Designing a minibinder for a NUDIX hydrolase

How does a small helical protein hold on to a surface that mixes charged and oily chemistry? The target, a NUDIX family hydrolase from Lachnospiraceae, presents glutamates and arginines alongside aromatic rings and exposed backbone. Covering the rings can be favorable, but polar groups that lose their water need new partners. Every result here is a predicted change in binding, drawn from computed structures, and nothing has been measured.

The target sequence: MKEVYNNGFYQVFDEKGRIRIESVNGGTVVVPVTAEGKYIVLKIYRPNLQKIMLEFPRGFLEPGEEPEAGARRELMEEIAGTGDEFISLGTATLDSGISGTANHFFLCRNASCDVTRLQEEEGIKELLFLGEEEMKAYIRGGEIMDSFTIVGFAKALVFTEDQLQY

The starting binder, 78 residues long: MSEAERRDARIRELLTRAERLVEERDALAEAGRLSPEEAAEYAAQLLPALSQAGALIKDSEDASVFKQWRKFGRRNFN

Structure prediction before any mutation:
Amino acid sequence: MKEVYNNGFYQVFDEKGRIRIESVNGGTVVVPVTAEGKYIVLKIYRPNLQKIMLEFPRGFLEPGEEPEAGARRELMEEIAGTGDEFISLGTATLDSGISGTANHFFLCRNASCDVTRLQEEEGIKELLFLGEEEMKAYIRGGEIMDSFTIVGFAKALVFTEDQLQY
Amino acid sequence: MSEAERRDARIRELLTRAERLVEERDALAEAGRLSPEEAAEYAAQLLPALSQAGALIKDSEDASVFKQWRKFGRRNFN
Repeated sequence: MKEVYNNGFYQVFDEKGRIRIESVNGGTVVVPVTAEGKYIVLKIYRPNLQKIMLEFPRGFLEPGEEPEAGARRELMEEIAGTGDEFISLGTATLDSGISGTANHFFLCRNASCDVTRLQEEEGIKELLFLGEEEMKAYIRGGEIMDSFTIVGFAKALVFTEDQLQY
Repeated sequence: MSEAERRDARIRELLTRAERLVEERDALAEAGRLSPEEAAEYAAQLLPALSQAGALIKDSEDASVFKQWRKFGRRNFN
């Protein structure tokens, strides 16, 4: 295995002609749900697409950082957000053909935020507060097309309180 | 200046340089004035700066340095 690219955030390896792409420390995705059952979604500008995307908060982990601690930190940093509970929704890989990086998903219940403290310099333009049916409609209609966000929503939809007892 | 302070100062310098390069490149691209040759020149400067900062950040304990690092990564790669 030979590292052929490293920009400090991602590594690319050549494994006998097969490309493998890994993030250096992995990442977390937060699915923040308010006490009223609304999902908090960011409007964030993505230069690679030259468009505003609708996404759940996410970010890279630091070396040695526990996934839940990273999720709490990312929510606070991006939208001054907090919540009563951060519940693991497990992990996902988004392209198993080229990457083994697992991304950690957390449901944040009774989430709150401060719209006056958005990180606009990082491209975050505003927040949306969407009910479950609105989330489904946005995904069906293509307004939400970010894979991390779709996976996080799907994981939140299948989550049940019975899982916490086991 | 301690070795840790010198390392953290170097990381900040590398990240600030990378931020400036990205801003310049993106401004040219948005204006329709970024040639393939210019894009390659920006990439040639960005990669060594980011690679070196990434190697150094692993030993840092400075929260502000990590915050700058995370912001750059979130904006540009995540």

A script picks the substitutions. Each variant is built from, and compared with, the parent sequence, meaning the best design up to that point.

1. What do K71G, F77I and N78E do near the binder's C-terminus? Lys71 forms a salt bridge with target Glu121, Phe77 lies against target Asn7, Phe9, Tyr10 and Phe60, and Asn78 hydrogen-bonds to target Arg46 and Arg58. The result is a predicted loss. The variant cannot be placed reliably on the target, so its contacts offer no explanation.

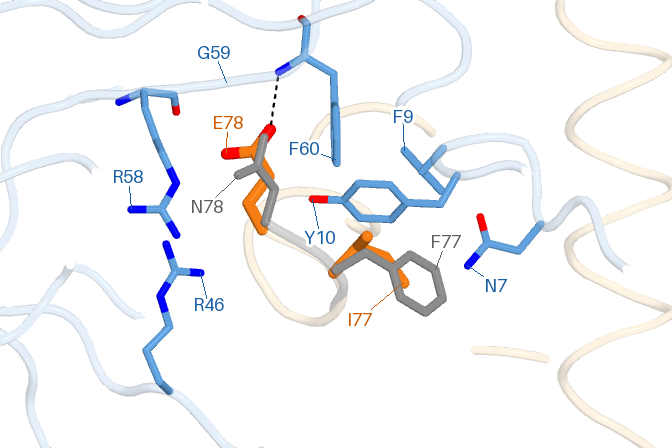
N78E and F77I near target Phe9, Arg58 and Phe60, with old side chains gray, new ones orange and target residues blue. Here and below, any dashes link polar atoms that lie close in one sampled model; a bond that most other predictions lack is treated as absent in the text.

2. How does helix 3 take W69R, R70N and R75F? Trp69 covers target Gly8 and Phe9, Arg70 pairs with target Glu62 and Glu77, and Arg75 leans on target Glu122. Computed binding goes down sharply. No dependable arrangement emerges, though losing an aromatic contact and salt bridges together is a plausible cause.

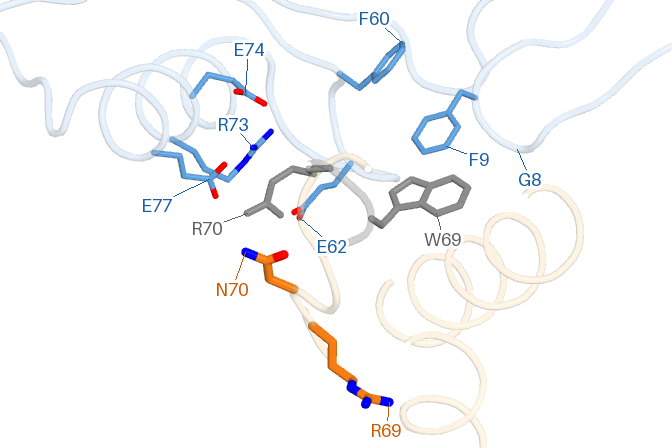
R70N and W69R, overlaid on the parent's pose, near target Gly8, Phe9, Glu62 and Glu77.

3. What happens with N78F alone? The binder's terminal Asn78 touches target Arg58 and Phe60 and hydrogen-bonds to Arg46 and Arg58. This variant is expected to be a stronger binder and becomes the parent sequence. Phe78 nestles among target Gly27, Arg58, Gly59, Phe60, Asn103 and Phe148, while its backbone bonds to both arginines. The ring probably fills a pocket that asparagine leaves partly empty. Farther away, binder Ala29 and Glu30 gain hydrogen bonds to target Gln50 and Tyr45, respectively.

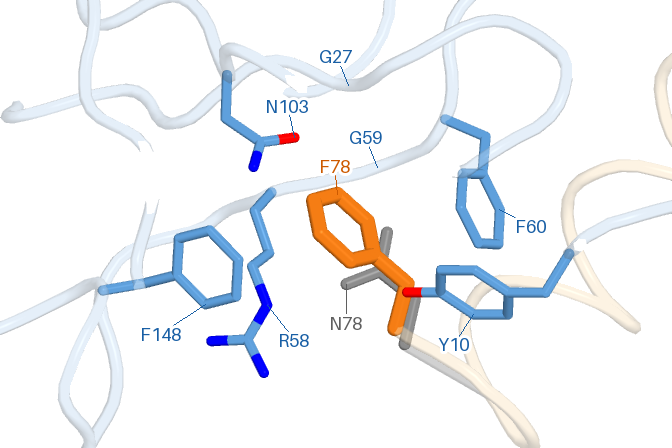
N78F among target Gly27, Arg58, Phe60, Asn103 and Phe148.

4. Does S64E matter? Ser64, in binder helix 3, has no lasting contact with the target. Computed binding is essentially unchanged, and the parent sequence stays. The glutamate finds no partner either, which likely explains the indifference.

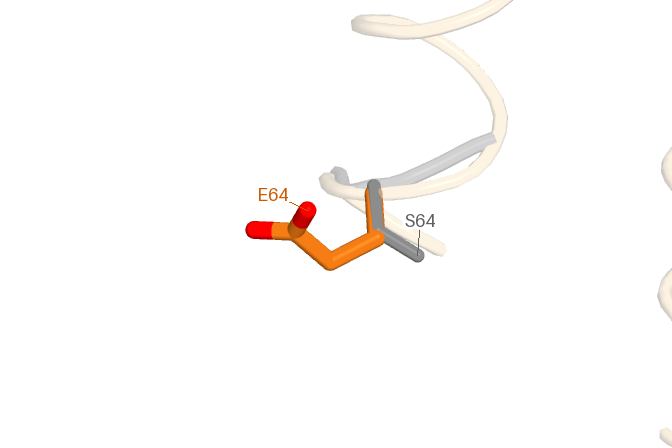
S64E, with no target residue near enough to draw.

5. What about R33E, F66L and K71R? Binder loop residue Arg33 has no steady partner, Phe66 rests on target Glu62, and Lys71 engages target Gln119, Glu121 and Glu122. Predicted binding holds level, so none is kept. Leu66 only grazes target Glu62, and Arg71 lies against target Glu121 and Glu122 without a salt bridge, suggesting that this bridge is dispensable.

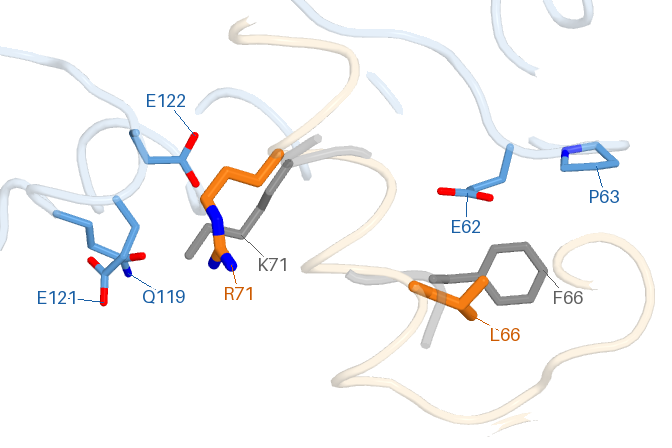
K71R and F66L beside target Glu62, Gln119, Glu121 and Glu122.

6. Where do E30L, R74M and F78D lead? Glu30 in helix 1 hydrogen-bonds to target Tyr45, Arg74 in helix 3 pairs with target Glu74, Glu77 and Glu122, and Phe78 occupies the pocket. They bring a large predicted loss. The bound geometry is uncertain, but removing a positive charge from among glutamates and swapping the pocket's ring for a carboxylate could both be costly.

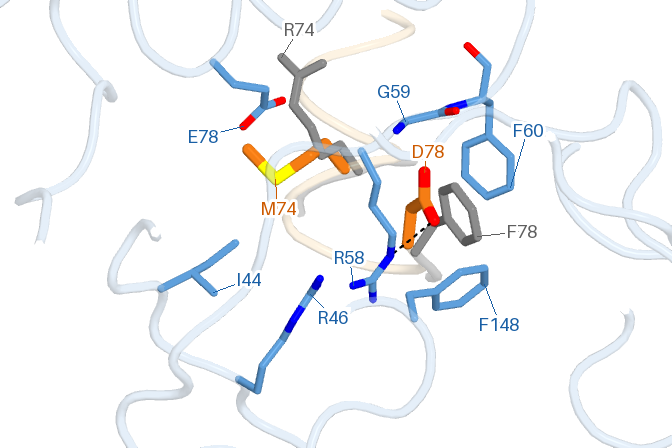
F78D and R74M near target Arg46, Arg58, Phe60 and Glu78.

7. How do A29L, K71E and F78H fare? The backbone of Ala29 bonds to target Gln50, Lys71 pairs with target Glu121, and Phe78 reaches target Phe60 and Phe148. The variant is expected to be a much weaker binder. Its placement is unresolved. Glu71 may repel the target's glutamates, and histidine may be too polar for the pocket, but these effects cannot be separated.

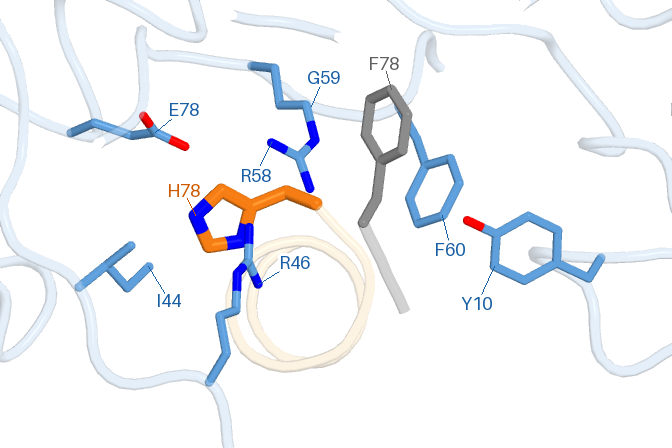
F78H near target Arg46, Arg58 and Phe60.

8. What comes of E30T, L47F and F66W, one in each helix? Glu30 bonds to target Tyr45, Leu47 sits on target Tyr5 and Asn7, and Phe66 meets target Glu62. There is no appreciable predicted change, and the parent sequence stands. Trp66 adds target Pro63, while Phe47 keeps only target Tyr5 and Thr30 loses the hydrogen bond. Small gains and losses may cancel.

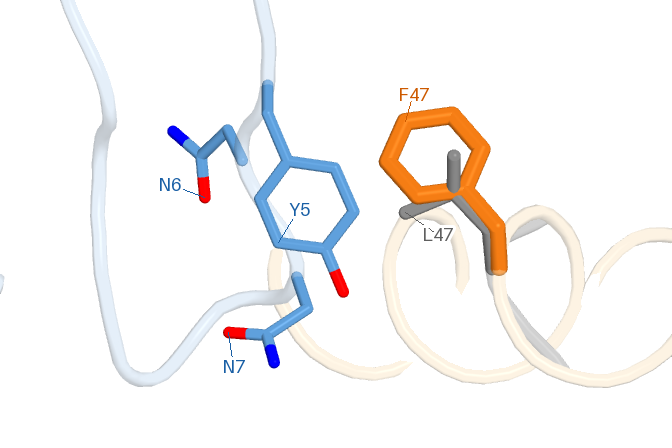
L47F beside target Tyr5, Asn6 and Asn7.

9. What is the effect of P36D, F66L and W69Y? Pro36 in helix 2 makes no regular contact, Phe66 touches target Glu62, and Trp69 spans target Gly8 and Phe9. Computed binding goes down. Tyr69 still meets target Phe9 and hydrogen-bonds to the Gly8 backbone, while Leu66 scarcely reaches the target. Since variant 5 tolerates F66L, suspicion falls on the smaller ring at 69 or an effect of P36D on the binder's fold.

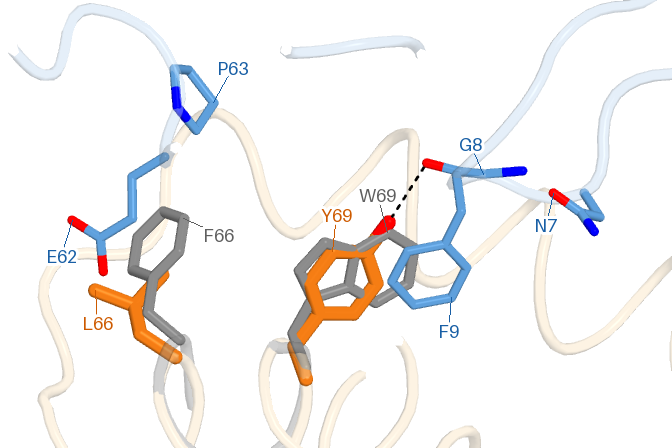
W69Y and F66L near target Gly8, Phe9 and Glu62.

10. How does the interface respond to D26M, L50T and F66R? Asp26 in helix 1 brushes target Pro47, Leu50 in helix 2 contacts target Asn7, and Phe66 rests on target Glu62. The answer is a predicted gain, and all three carry forward. Met26 meets target Tyr45, Thr50 stays against target Asn7, and Arg66 forms a salt bridge with target Glu62. That charge pairing is an attractive explanation, although no variant isolates it.

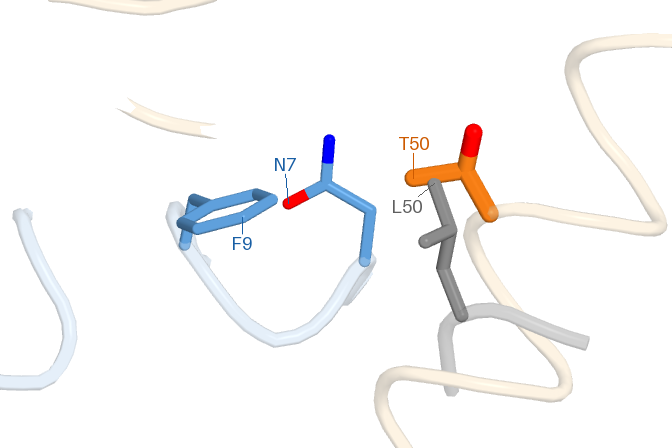
L50T beside target Asn7 and Phe9.

11. What follows from E30R, V65I and F78N? Glu30 now just skims target Tyr45, Val65 in helix 3 has no steady partner, and Phe78 fills the pocket. A weaker binder is expected. Asn78 recovers its original contacts but misses target Gly27, Gly59, Asn103 and Phe148. Neither Arg30 nor Ile65 holds the target, so the missing ring is the likeliest cause.

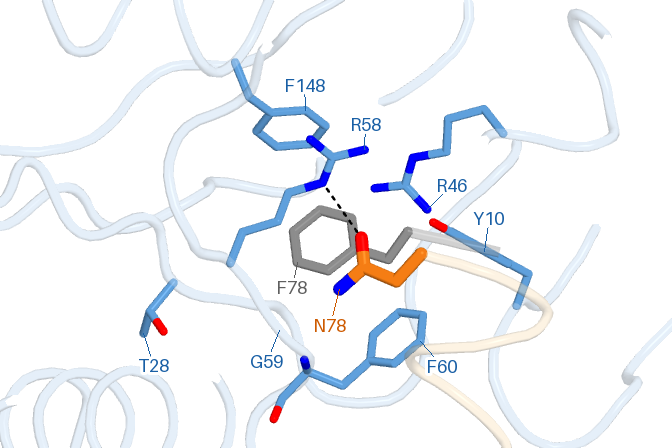
F78N near target Arg46, Arg58, Phe60 and Phe148.

12. What do E30W, R74L and F78V change? Glu30 lightly touches target Tyr45, Arg74 pairs with target Glu74, Glu77, Glu78 and Glu122, and Phe78 sits in the pocket. The predicted loss is large. The binder shifts, with Trp30 on target Ile124 and Lys125, Leu74 on target Phe9, Phe60 and Glu62, and Val78 against only Gly59 and Phe60 of the pocket. The new contacts apparently cannot replace the salt bridges and the ring.

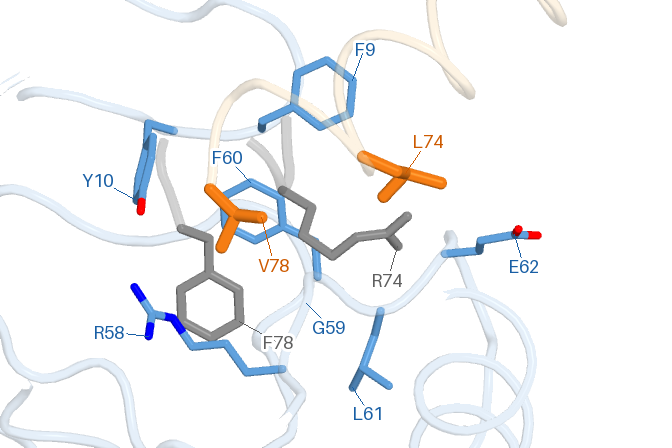
F78V and R74L near target Phe9, Gly59, Phe60 and Glu62.

13. How do M26D, A49V and K71S play out? Met26 lies on target Tyr45, Ala49 in helix 2 has no persistent contact, and Lys71 pairs with target Glu121. Computed binding goes up, making this the parent sequence. The restored Asp26 contacts target Tyr45 and Pro47, Ser71 hydrogen-bonds to target Glu122, and Val49 remains unpartnered. A short polar side chain may suit this acidic edge, but the contacts do not settle which substitution helps.

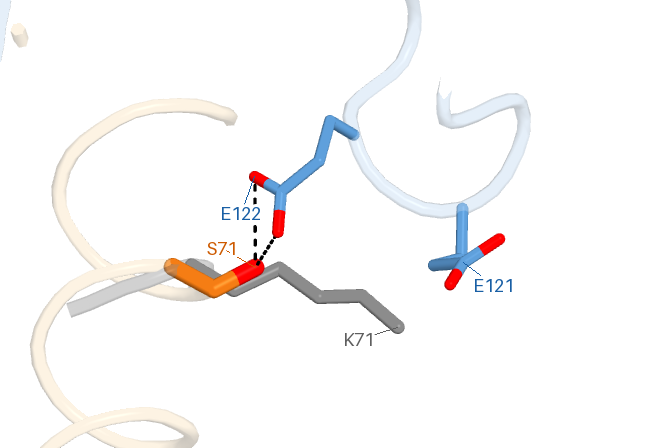
K71S beside target Glu121 and Glu122.

14. What results from G54W, K67N and G73I? Gly54 in helix 2 grazes target Gly8, while in helix 3 Lys67 lies against target Glu77 and Gly73 skims target Phe9 and Phe60. Computed binding goes down steeply. Trp54 meets target Asn6, Asn7 and Gly8, Ile73 meets target Asn7 and Phe9, and Asn67 has no partner. The binder moves and loses helix 1 contacts, perhaps because the added bulk forces it aside.

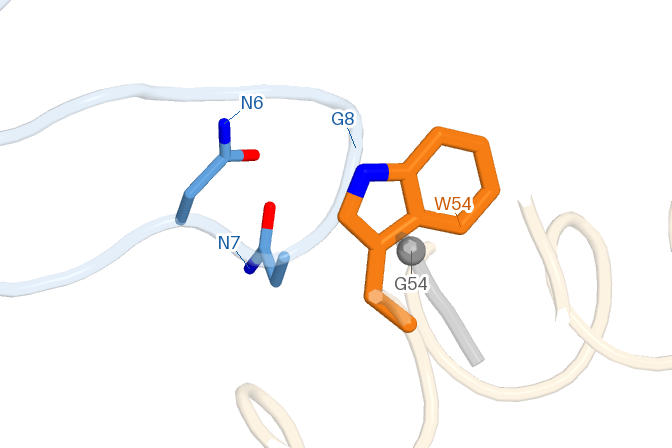
G54W beside target Asn6, Asn7 and Gly8.

15. What happens with L47N, F77H and F78S? Leu47 rests on target Tyr5 and Asn7, Phe77 on target Phe9 and Tyr10, and Phe78 in the pocket. The variant is expected to be a weaker binder. Asn47 hardly reaches target Tyr5, His77 meets target Phe9 and Phe60, and Ser78 lies against Phe60 alone. Backbone hydrogen bonds at binder positions 77 and 78 survive, which points to lost nonpolar contact as the cause.

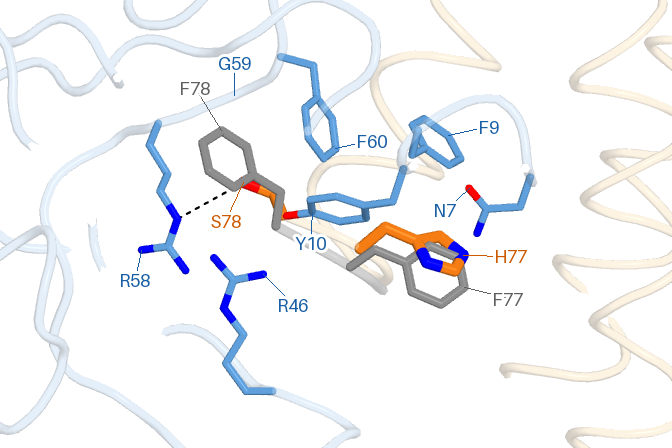
F78S and F77H near target Phe9, Tyr10, Arg58 and Phe60.

The best design overall is variant 13, with a large predicted gain over the start and a confidently modelled interface. It carries A49V, L50T, F66R, K71S and N78F.

Its sequence: MSEAERRDARIRELLTRAERLVEERDALAEAGRLSPEEAAEYAAQLLPVTSQAGALIKDSEDASVRKQWRSFGRRNFF

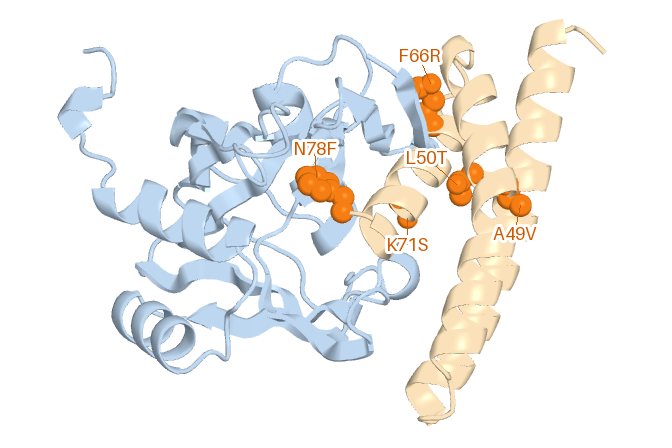
The whole final complex, with the target pale blue, the binder pale orange and side chains that differ from the start as orange spheres.

So what does this target want? The predictions most clearly favor phenylalanine at binder position 78, with its ring in the pocket by target Phe60 and Phe148 and its backbone bonded to target Arg46 and Arg58. This is the only gain traced to one substitution, and every variant that replaces it fares worse. They also favor keeping binder Trp69 and Phe77, which join the untested Phe72 around target Phe9.

For the acidic surface, the predictions favor arginines at binder positions 66, 70 and 74, facing target Glu62, Glu77, Glu78 and Glu122, though this evidence comes from combined substitutions. Binder position 71 can manage with a hydrogen-bonding serine. Binder Asp26, Leu47 and Thr50 supply supporting contacts at positions that appear more forgiving.

The changes to avoid, again inferred from combinations, are small or polar residues at binder position 78, a nonpolar residue at 74, a negative charge at 71, and bulky replacements for the binder's Gly54 and Gly73.